The target was a lipid/polyisoprenoid-binding YceI-like domain-containing protein from Maricaulaceae.

Target sequence: MIRASIAALALALTATSSLSAQEWVIDSEASEVIAETRSFGQAVTAEFSEYSAEISFDPDDLENASISARVSTGSGTVANREYQSALVSRDGLNPDEHAEAVFVSDEVVATGEGYEARGTLTIKGESRDAVLPFTVEISDGRAVAQGSLEIVRADFGVGSSSWAEVAPSVTVRLHIEADAG

Starting minibinder: MSLVEELRERVRSGEIDFAEFGREAAERLAPDSPEMREVADEFERILREQGHLYSDDSKQNMRFFIGYVRAQQ

This is the structural model for those sequences.
Amino acid sequence: MIRASIAALALALTATSSLSAQEWVIDSEASEVIAETRSFGQAVTAEFSEYSAEISFDPDDLENASISARVSTGSGTVANREYQSALVSRDGLNPDEHAEAVFVSDEVVATGEGYEARGTLTIKGESRDAVLPFTVEISDGRAVAQGSLEIVRADFGVGSSSWAEVAPSVTVRLHIEADAG
Amino acid sequence: MSLVEELRERVRSGEIDFAEFGREAAERLAPDSPEMREVADEFERILREQGHLYSDDSKQNMRFFIGYVRAQQ
Repeated sequence: MIRASIAALALALTATSSLSAQEWVIDSEASEVIAETRSFGQAVTAEFSEYSAEISFDPDDLENASISARVSTGSGTVANREYQSALVSRDGLNPDEHAEAVFVSDEVVATGEGYEARGTLTIKGESRDAVLPFTVEISDGRAVAQGSLEIVRADFGVGSSSWAEVAPSVTVRLHIEADAG
Repeated sequence: MSLVEELRERVRSGEIDFAEFGREAAERLAPDSPEMREVADEFERILREQGHLYSDDSKQNMRFFIGYVRAQQ
């Protein structure tokens, strides 16, 4: 009786310690979230200054990896006044009613060239399955990751018929630097 | 006839489609040209002085064209 109780407690303690996930804290000053499209065939770039994520990632334990990221839609800036106004308008990202764009992974898998975070992307209340391919280099407790995602903006209700000269696709580019938490 | 004179004539006659005009201008001239600047200036004047006469779509099309020309400054 006493020996069985001690063994069960020791096993529970070892099991909990072996299930710890590696957490990461984004360095927002070294990181960048950019959306790129075209208008009249000319490149237009929006930069997002407010975003956060809860990141659990260990390349040796992907089954416990988890990414939950949020981008403030009202933090998007374009250096051009007219494009800026369109970006934050009701026809654009509509930040007054949709304050955040959200990506939540349901799995992270290794690929031959890096990784994929597979999950759900929600913009303007519209949810779609999404795959975020990324690479990451980890050294001395610091991660540097690059990712890219193609979006068809109309799938999320971004834009209207008056956006005829704005390309239907948007490329989201991510440069993320983070410290082990 | 300059592009601004064509614009003014179409506005005066009531035969203006601002999206089509902007697309035609962008096909004919570079956005950093002096003539394109004059068109963008005229669109700004129309929006300021006569914007109440036009639909939201027409006004947004003018704004996208202005943005396109101004991006070259």

All structures and binding effects described here were predicted by computation, not measured in a laboratory.

The first candidate, Arg23→Leu + Glu44→Phe, underperformed the starting design in silico. The binder's Arg23, on helix 2, had formed a salt bridge with the target's Glu165, and its Glu44, on helix 3, another with the target's Arg81. Hydrophobic side chains could keep neither pairing, but the complex could not be modelled reliably, so the cause stayed uncertain.

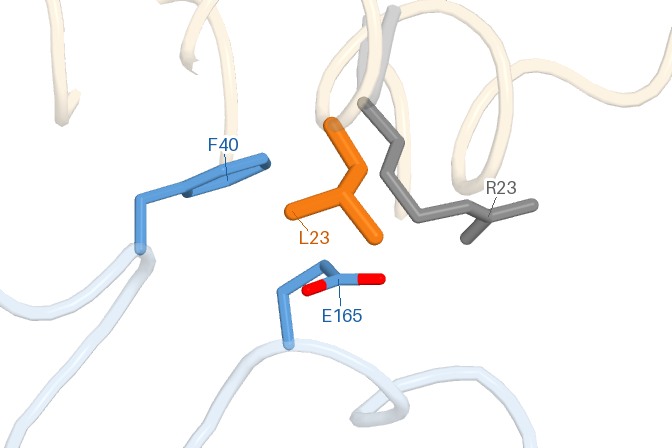
Arg23→Leu near the target's Phe40 and Glu165, with the old side chain in gray, the new one in orange and target residues in blue. In every panel, a dashed line is a polar contact in that particular model; a bond that most other predictions lack is treated as absent in the text.

Arg12→Glu + Asn61→His + Ala71→Gln came out far ahead in the prediction. On binder helix 4, Asn61 had only grazed the target's Ser162, whereas His61 lay against Ser162 and Glu165, hydrogen-bonding to the backbone of the former and to the latter. The binder's Phe64 also reached Glu165, while Arg23 lost its salt bridge. Position 12 stayed off the interface and position 71 at its fringe, so the likeliest contributor was histidine, whose ring can both pack and hydrogen-bond. All three mutations were carried forward.

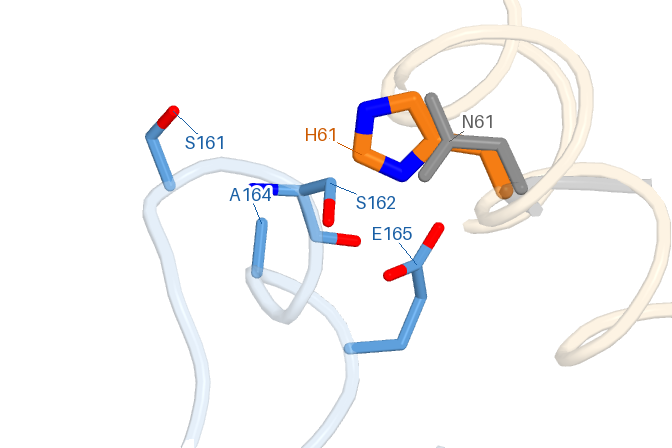
Asn61→His with the target's Ser161, Ser162, Ala164 and Glu165.

Gln60→Met + Phe65→Ala was predicted to be very damaging relative to that new best design. Methionine rested on the target's Ser162 much as glutamine had. The clearer change was at binder position 65, where phenylalanine had packed against the target's Phe40 and alanine hardly reached it, which suggested that this exposed aromatic ring needed covering.

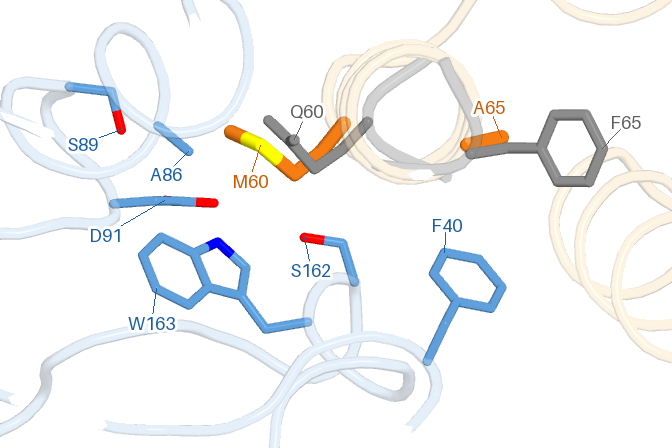
Gln60→Met and Phe65→Ala with target residues including Phe40, Ser162 and Trp163.

With Gln60→Ser + His61→Arg, the prediction came out behind the best design so far. The binder's Ser60 hydrogen-bonded to the target's Ser162, and its Arg61 and Asp57 made new bonds along the Ser161–Ser162 stretch. However, both position 61 and the binder's Phe64 lost contact with the target's Glu165. Extra bonds to the serines apparently did not make up for that.

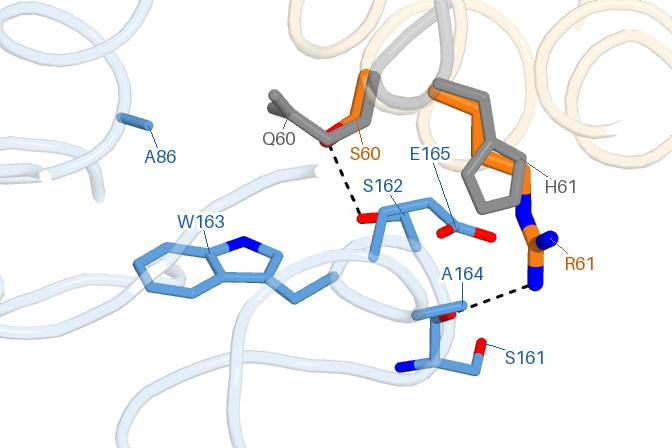
Gln60→Ser and His61→Arg beside the target loop from Ser161 to Glu165.

Leu3→Ile + His61→Leu + Phe64→Ala underperformed badly in silico and gave no dependable binding geometry. Binder position 3 had been away from the interface, but Phe64 had nestled among the target's Tyr83, Ala86, Trp163, Glu165 and Val166. Alanine would leave that largely hydrophobic site unfilled, and leucine could not supply the hydrogen bonds of His61. Either loss might have been responsible.

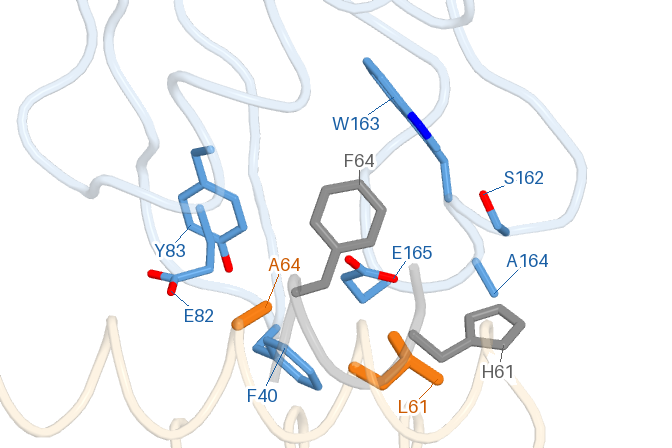
His61→Leu and Phe64→Ala with target residues including Tyr83, Ser162, Trp163 and Glu165.

The candidate Ala19→Met + Phe64→Leu came out far behind in the prediction. The binder's Leu64 still met the target's Tyr83 and Trp163, but not Ala86, Glu165 or Val166. His61 also came away from Glu165, and the binder's Asp57 from Ser162. Met19 only brushed the target's Ser161 and Ser162. Hydrophobicity alone seemed insufficient at position 64, where the broad, flat ring had reached more of the site.

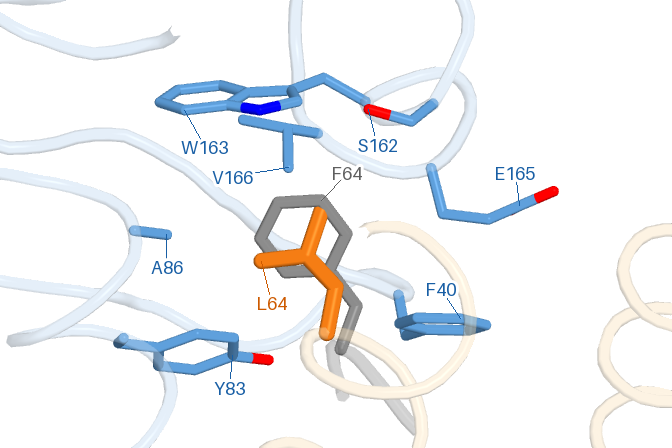
Phe64→Leu with target residues including Tyr83, Ala86, Trp163 and Val166.

Gln60→Phe + His61→Trp was predicted to be severely damaging. The binder's Phe60 spread over the target's Ala86, Asp91, Ser162 and Trp163, and Trp61 lay against Phe40 and Glu165. Yet the histidine's hydrogen bonds were gone, as was the contact between the binder's Phe64 and Glu165. Added bulk appeared to be a poor exchange for a polar fit to this loop.

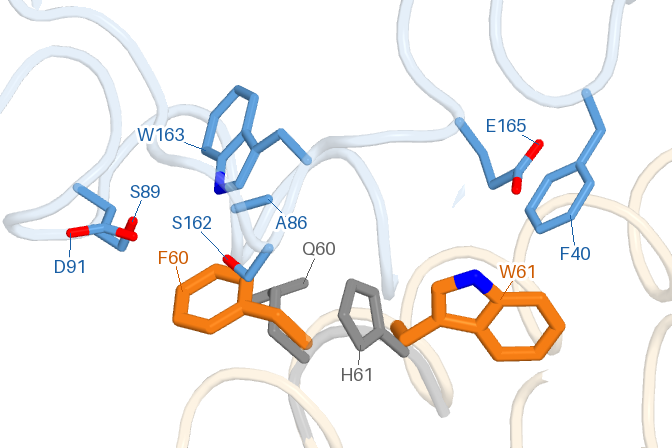
Gln60→Phe and His61→Trp with target residues including Phe40, Asp91, Ser162 and Glu165.

His61→Phe + Phe64→Tyr + Tyr68→Leu also fell far behind in silico, with no trustworthy placement of the binder. The binder's Tyr68 had packed on the target's Phe40 and Gln42, with its backbone hydrogen-bonded to Tyr83. This candidate removed that ring, took away the polar atoms at position 61 and added a hydroxyl to a ring in mostly hydrophobic surroundings. The effects could not be separated.

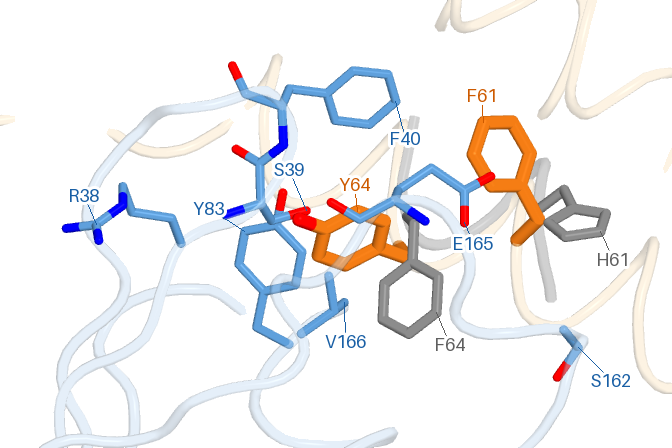
Phe64→Tyr and His61→Phe, laid onto the earlier design's pose, with target residues including Phe40, Tyr83 and Glu165.

For Asp57→Ser + Phe64→Ala + Arg70→Gln, the prediction was again heavily unfavorable, and the docking was uncertain. The binder's Asp57 had rested on the target's Ser162, and Arg70 had merely skimmed Asn80. Removing the Phe64 ring was the most plausible cause, this time with His61 left in the sequence.

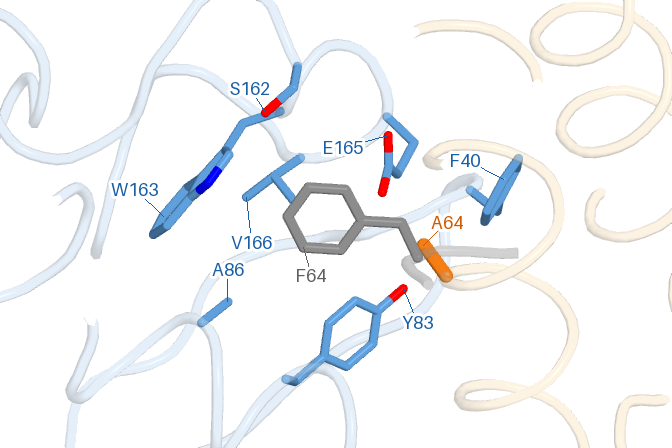
Phe64→Ala with target residues including Tyr83, Ala86, Trp163 and Val166.

Ala26→Leu + His61→Tyr + Tyr68→Trp underperformed by a wide margin in silico. The binder's Leu26 and Trp68 kept their predecessors' packing on the target's Phe40, and both Trp68 and the binder's Gln72 gained hydrogen bonds to the target's Gln42. Tyr61, however, packed on Phe40 instead of Ser162 and Glu165, and the binder's Phe64 lost Glu165 too. The weakened hold on that loop probably outweighed the gains.

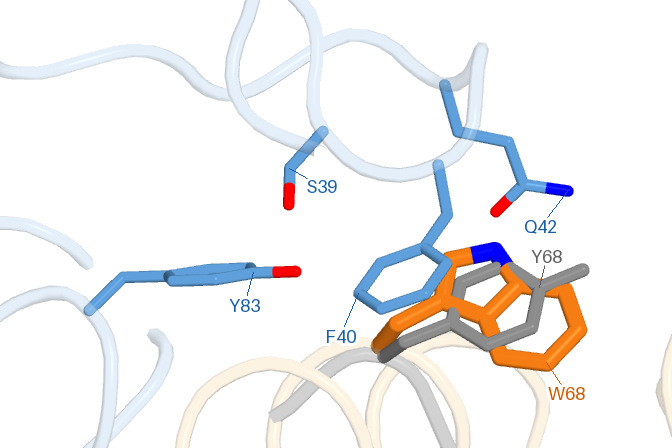
Tyr68→Trp with the target's Ser39, Phe40, Gln42 and Tyr83.

Ala19→Gly + Arg23→Leu was predicted to be advantageous. By now the binder's Arg23 had no salt bridge to lose and only grazed the target's Phe40, whereas Leu23 packed against both Phe40 and Glu165. Gly19 stayed marginal. The binder's Asp57 gained a hydrogen bond to the target's Ser162, though it neared the like-charged Asp91, and Gln60 let go of Ser162. Leucine's packing was a reasonable explanation, and its earlier poor showing may have reflected the different background or the accompanying Glu44→Phe. This candidate became the best design so far.

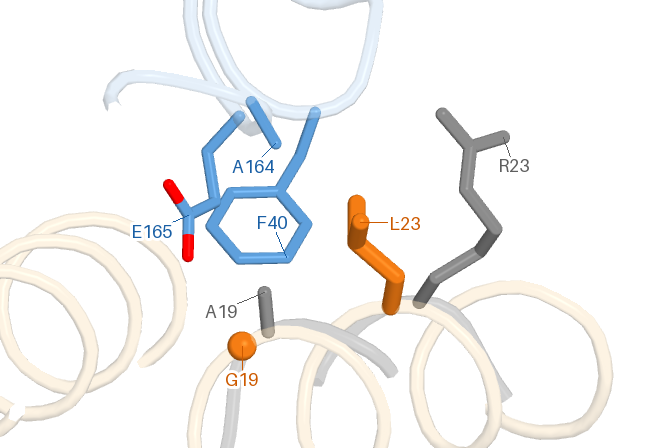
Arg23→Leu and Ala19→Gly with the target's Phe40, Ala164 and Glu165.

Asp57→Asn + His61→Arg came out behind it in the prediction. The binder's Asn57 removed the like-charge pairing with the target's Asp91 and hydrogen-bonded to Ser161 instead of Ser162, while Arg61 formed a salt bridge with Glu165. But neither position 61 nor Phe64 packed on Glu165 any longer, and the binder's Ala26 lost the target's Phe40. Close fit seemed to matter more here than complementary charge.

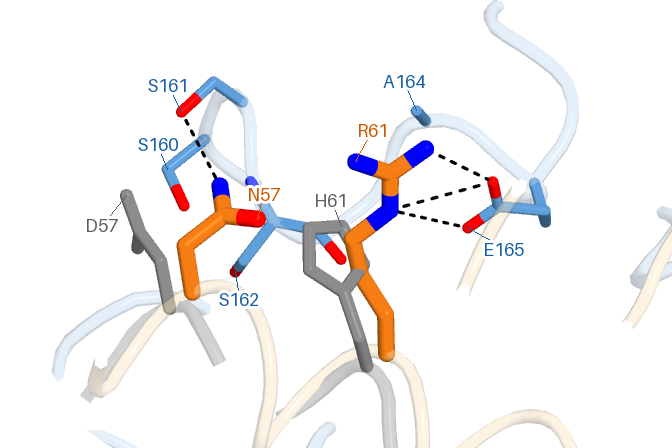
His61→Arg and Asp57→Asn beside the target loop from Ser160 to Glu165.

Phe64→Val + Tyr68→Gln was predicted to do severe damage, and no reliable complex emerged. The binder lost neighboring rings on one face of helix 4, which had covered the target from Trp163 and Tyr83 across to Phe40. Short, branched valine and polar glutamine presumably could not replace that surface.

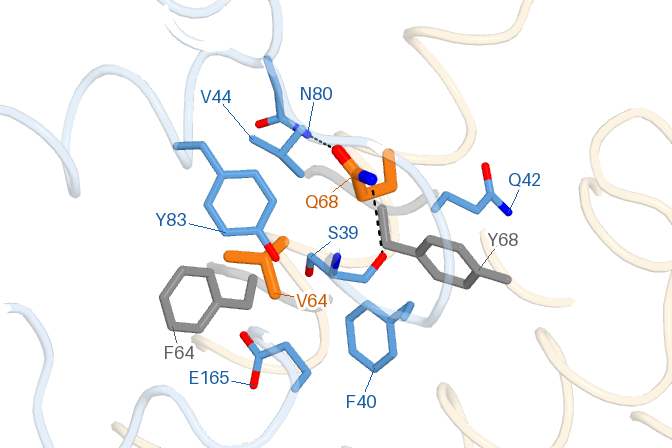
Phe64→Val and Tyr68→Gln with target residues including Phe40, Gln42, Tyr83 and Glu165.

Asp57→Val + Tyr68→Val trailed far behind the best design so far in silico. The binder's Val57 still touched the target's Ser162 but could not hydrogen-bond to it. Val68 contacted the target's Ser39, Phe40, Gln42 and Tyr83, yet lacked the backbone hydrogen bond to Tyr83. Elsewhere, the binder's Phe64 left Glu165 and Ile66 left Glu82, while its Pro31, Gln60 and Arg63 found new contacts, suggesting a shift to a less favorable seating.

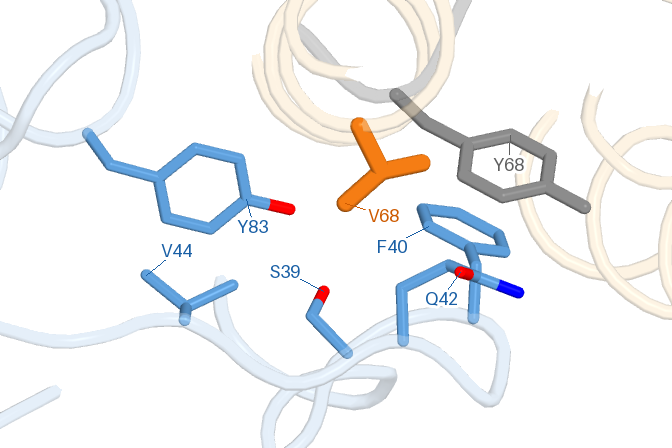
Tyr68→Val with the target's Ser39, Phe40, Gln42, Val44 and Tyr83.

Glu24→Ala + Gln72→Asn outperformed the best design so far in silico, and both mutations were kept. Binder position 24 made no lasting target contact before or after. Near the end of helix 4, Gln72 had made none either, but the shorter Asn72 hydrogen-bonded to the target's Gln42. That amide pairing may have explained the gain, which came even though the binder's Glu44 moved back near the like-charged Glu82 of the target.

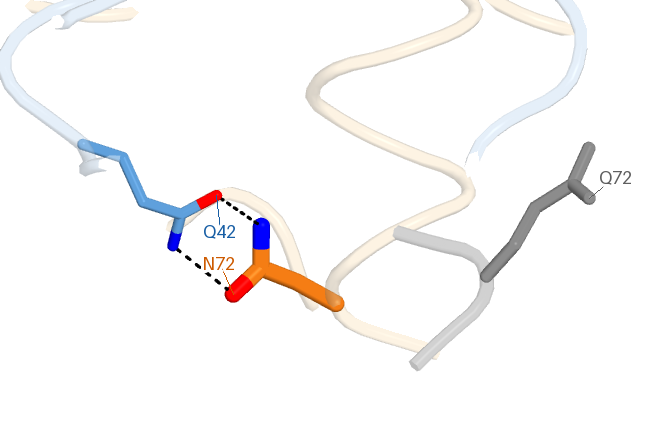
Gln72→Asn with the target's Gln42, the old binder laid onto the new pose.

That candidate was the best overall, with a confidently modelled interface and a prediction far ahead of the start. It carried Arg12→Glu + Ala19→Gly + Arg23→Leu + Glu24→Ala + Asn61→His + Ala71→Gln + Gln72→Asn.

Final minibinder: MSLVEELRERVESGEIDFGEFGLAAAERLAPDSPEMREVADEFERILREQGHLYSDDSKQHMRFFIGYVRQNQ

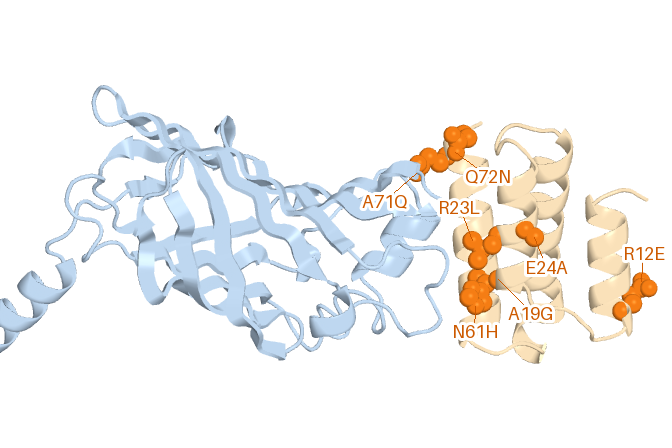
The whole final complex, with the target in pale blue, the binder in pale orange and side chains that differ from the start as orange spheres.

Since every candidate combined mutations, the preferences at single positions remain inferences. The predictions favor an aromatic core on binder helix 4: Phe64 in the site formed by the target's Tyr83, Ala86, Trp163, Glu165 and Val166, with Phe65 and Tyr68 against the target's Phe40. From helix 2, Leu23 and Ala26 add nonpolar cover for Phe40.

Around that core, they favor polar side chains of the right reach: the binder's His61 against the target's Ser162 and Glu165, Asp57 bonded to Ser162, Gln71 to Gln42 and Asn80, and Asn72 to Gln42. Backbone hydrogen bonds from binder positions 67 and 68 to the target's Asn80 and Tyr83, and Ile66 against Glu82, complete the fit.

The predictions argue against shrinking the binder's rings at 64, 65 or 68, and against replacing His61 with arginine, leucine or a larger aromatic. Extra contacts, even a salt bridge, did not rescue candidates in which Phe64 slipped off the target's Glu165.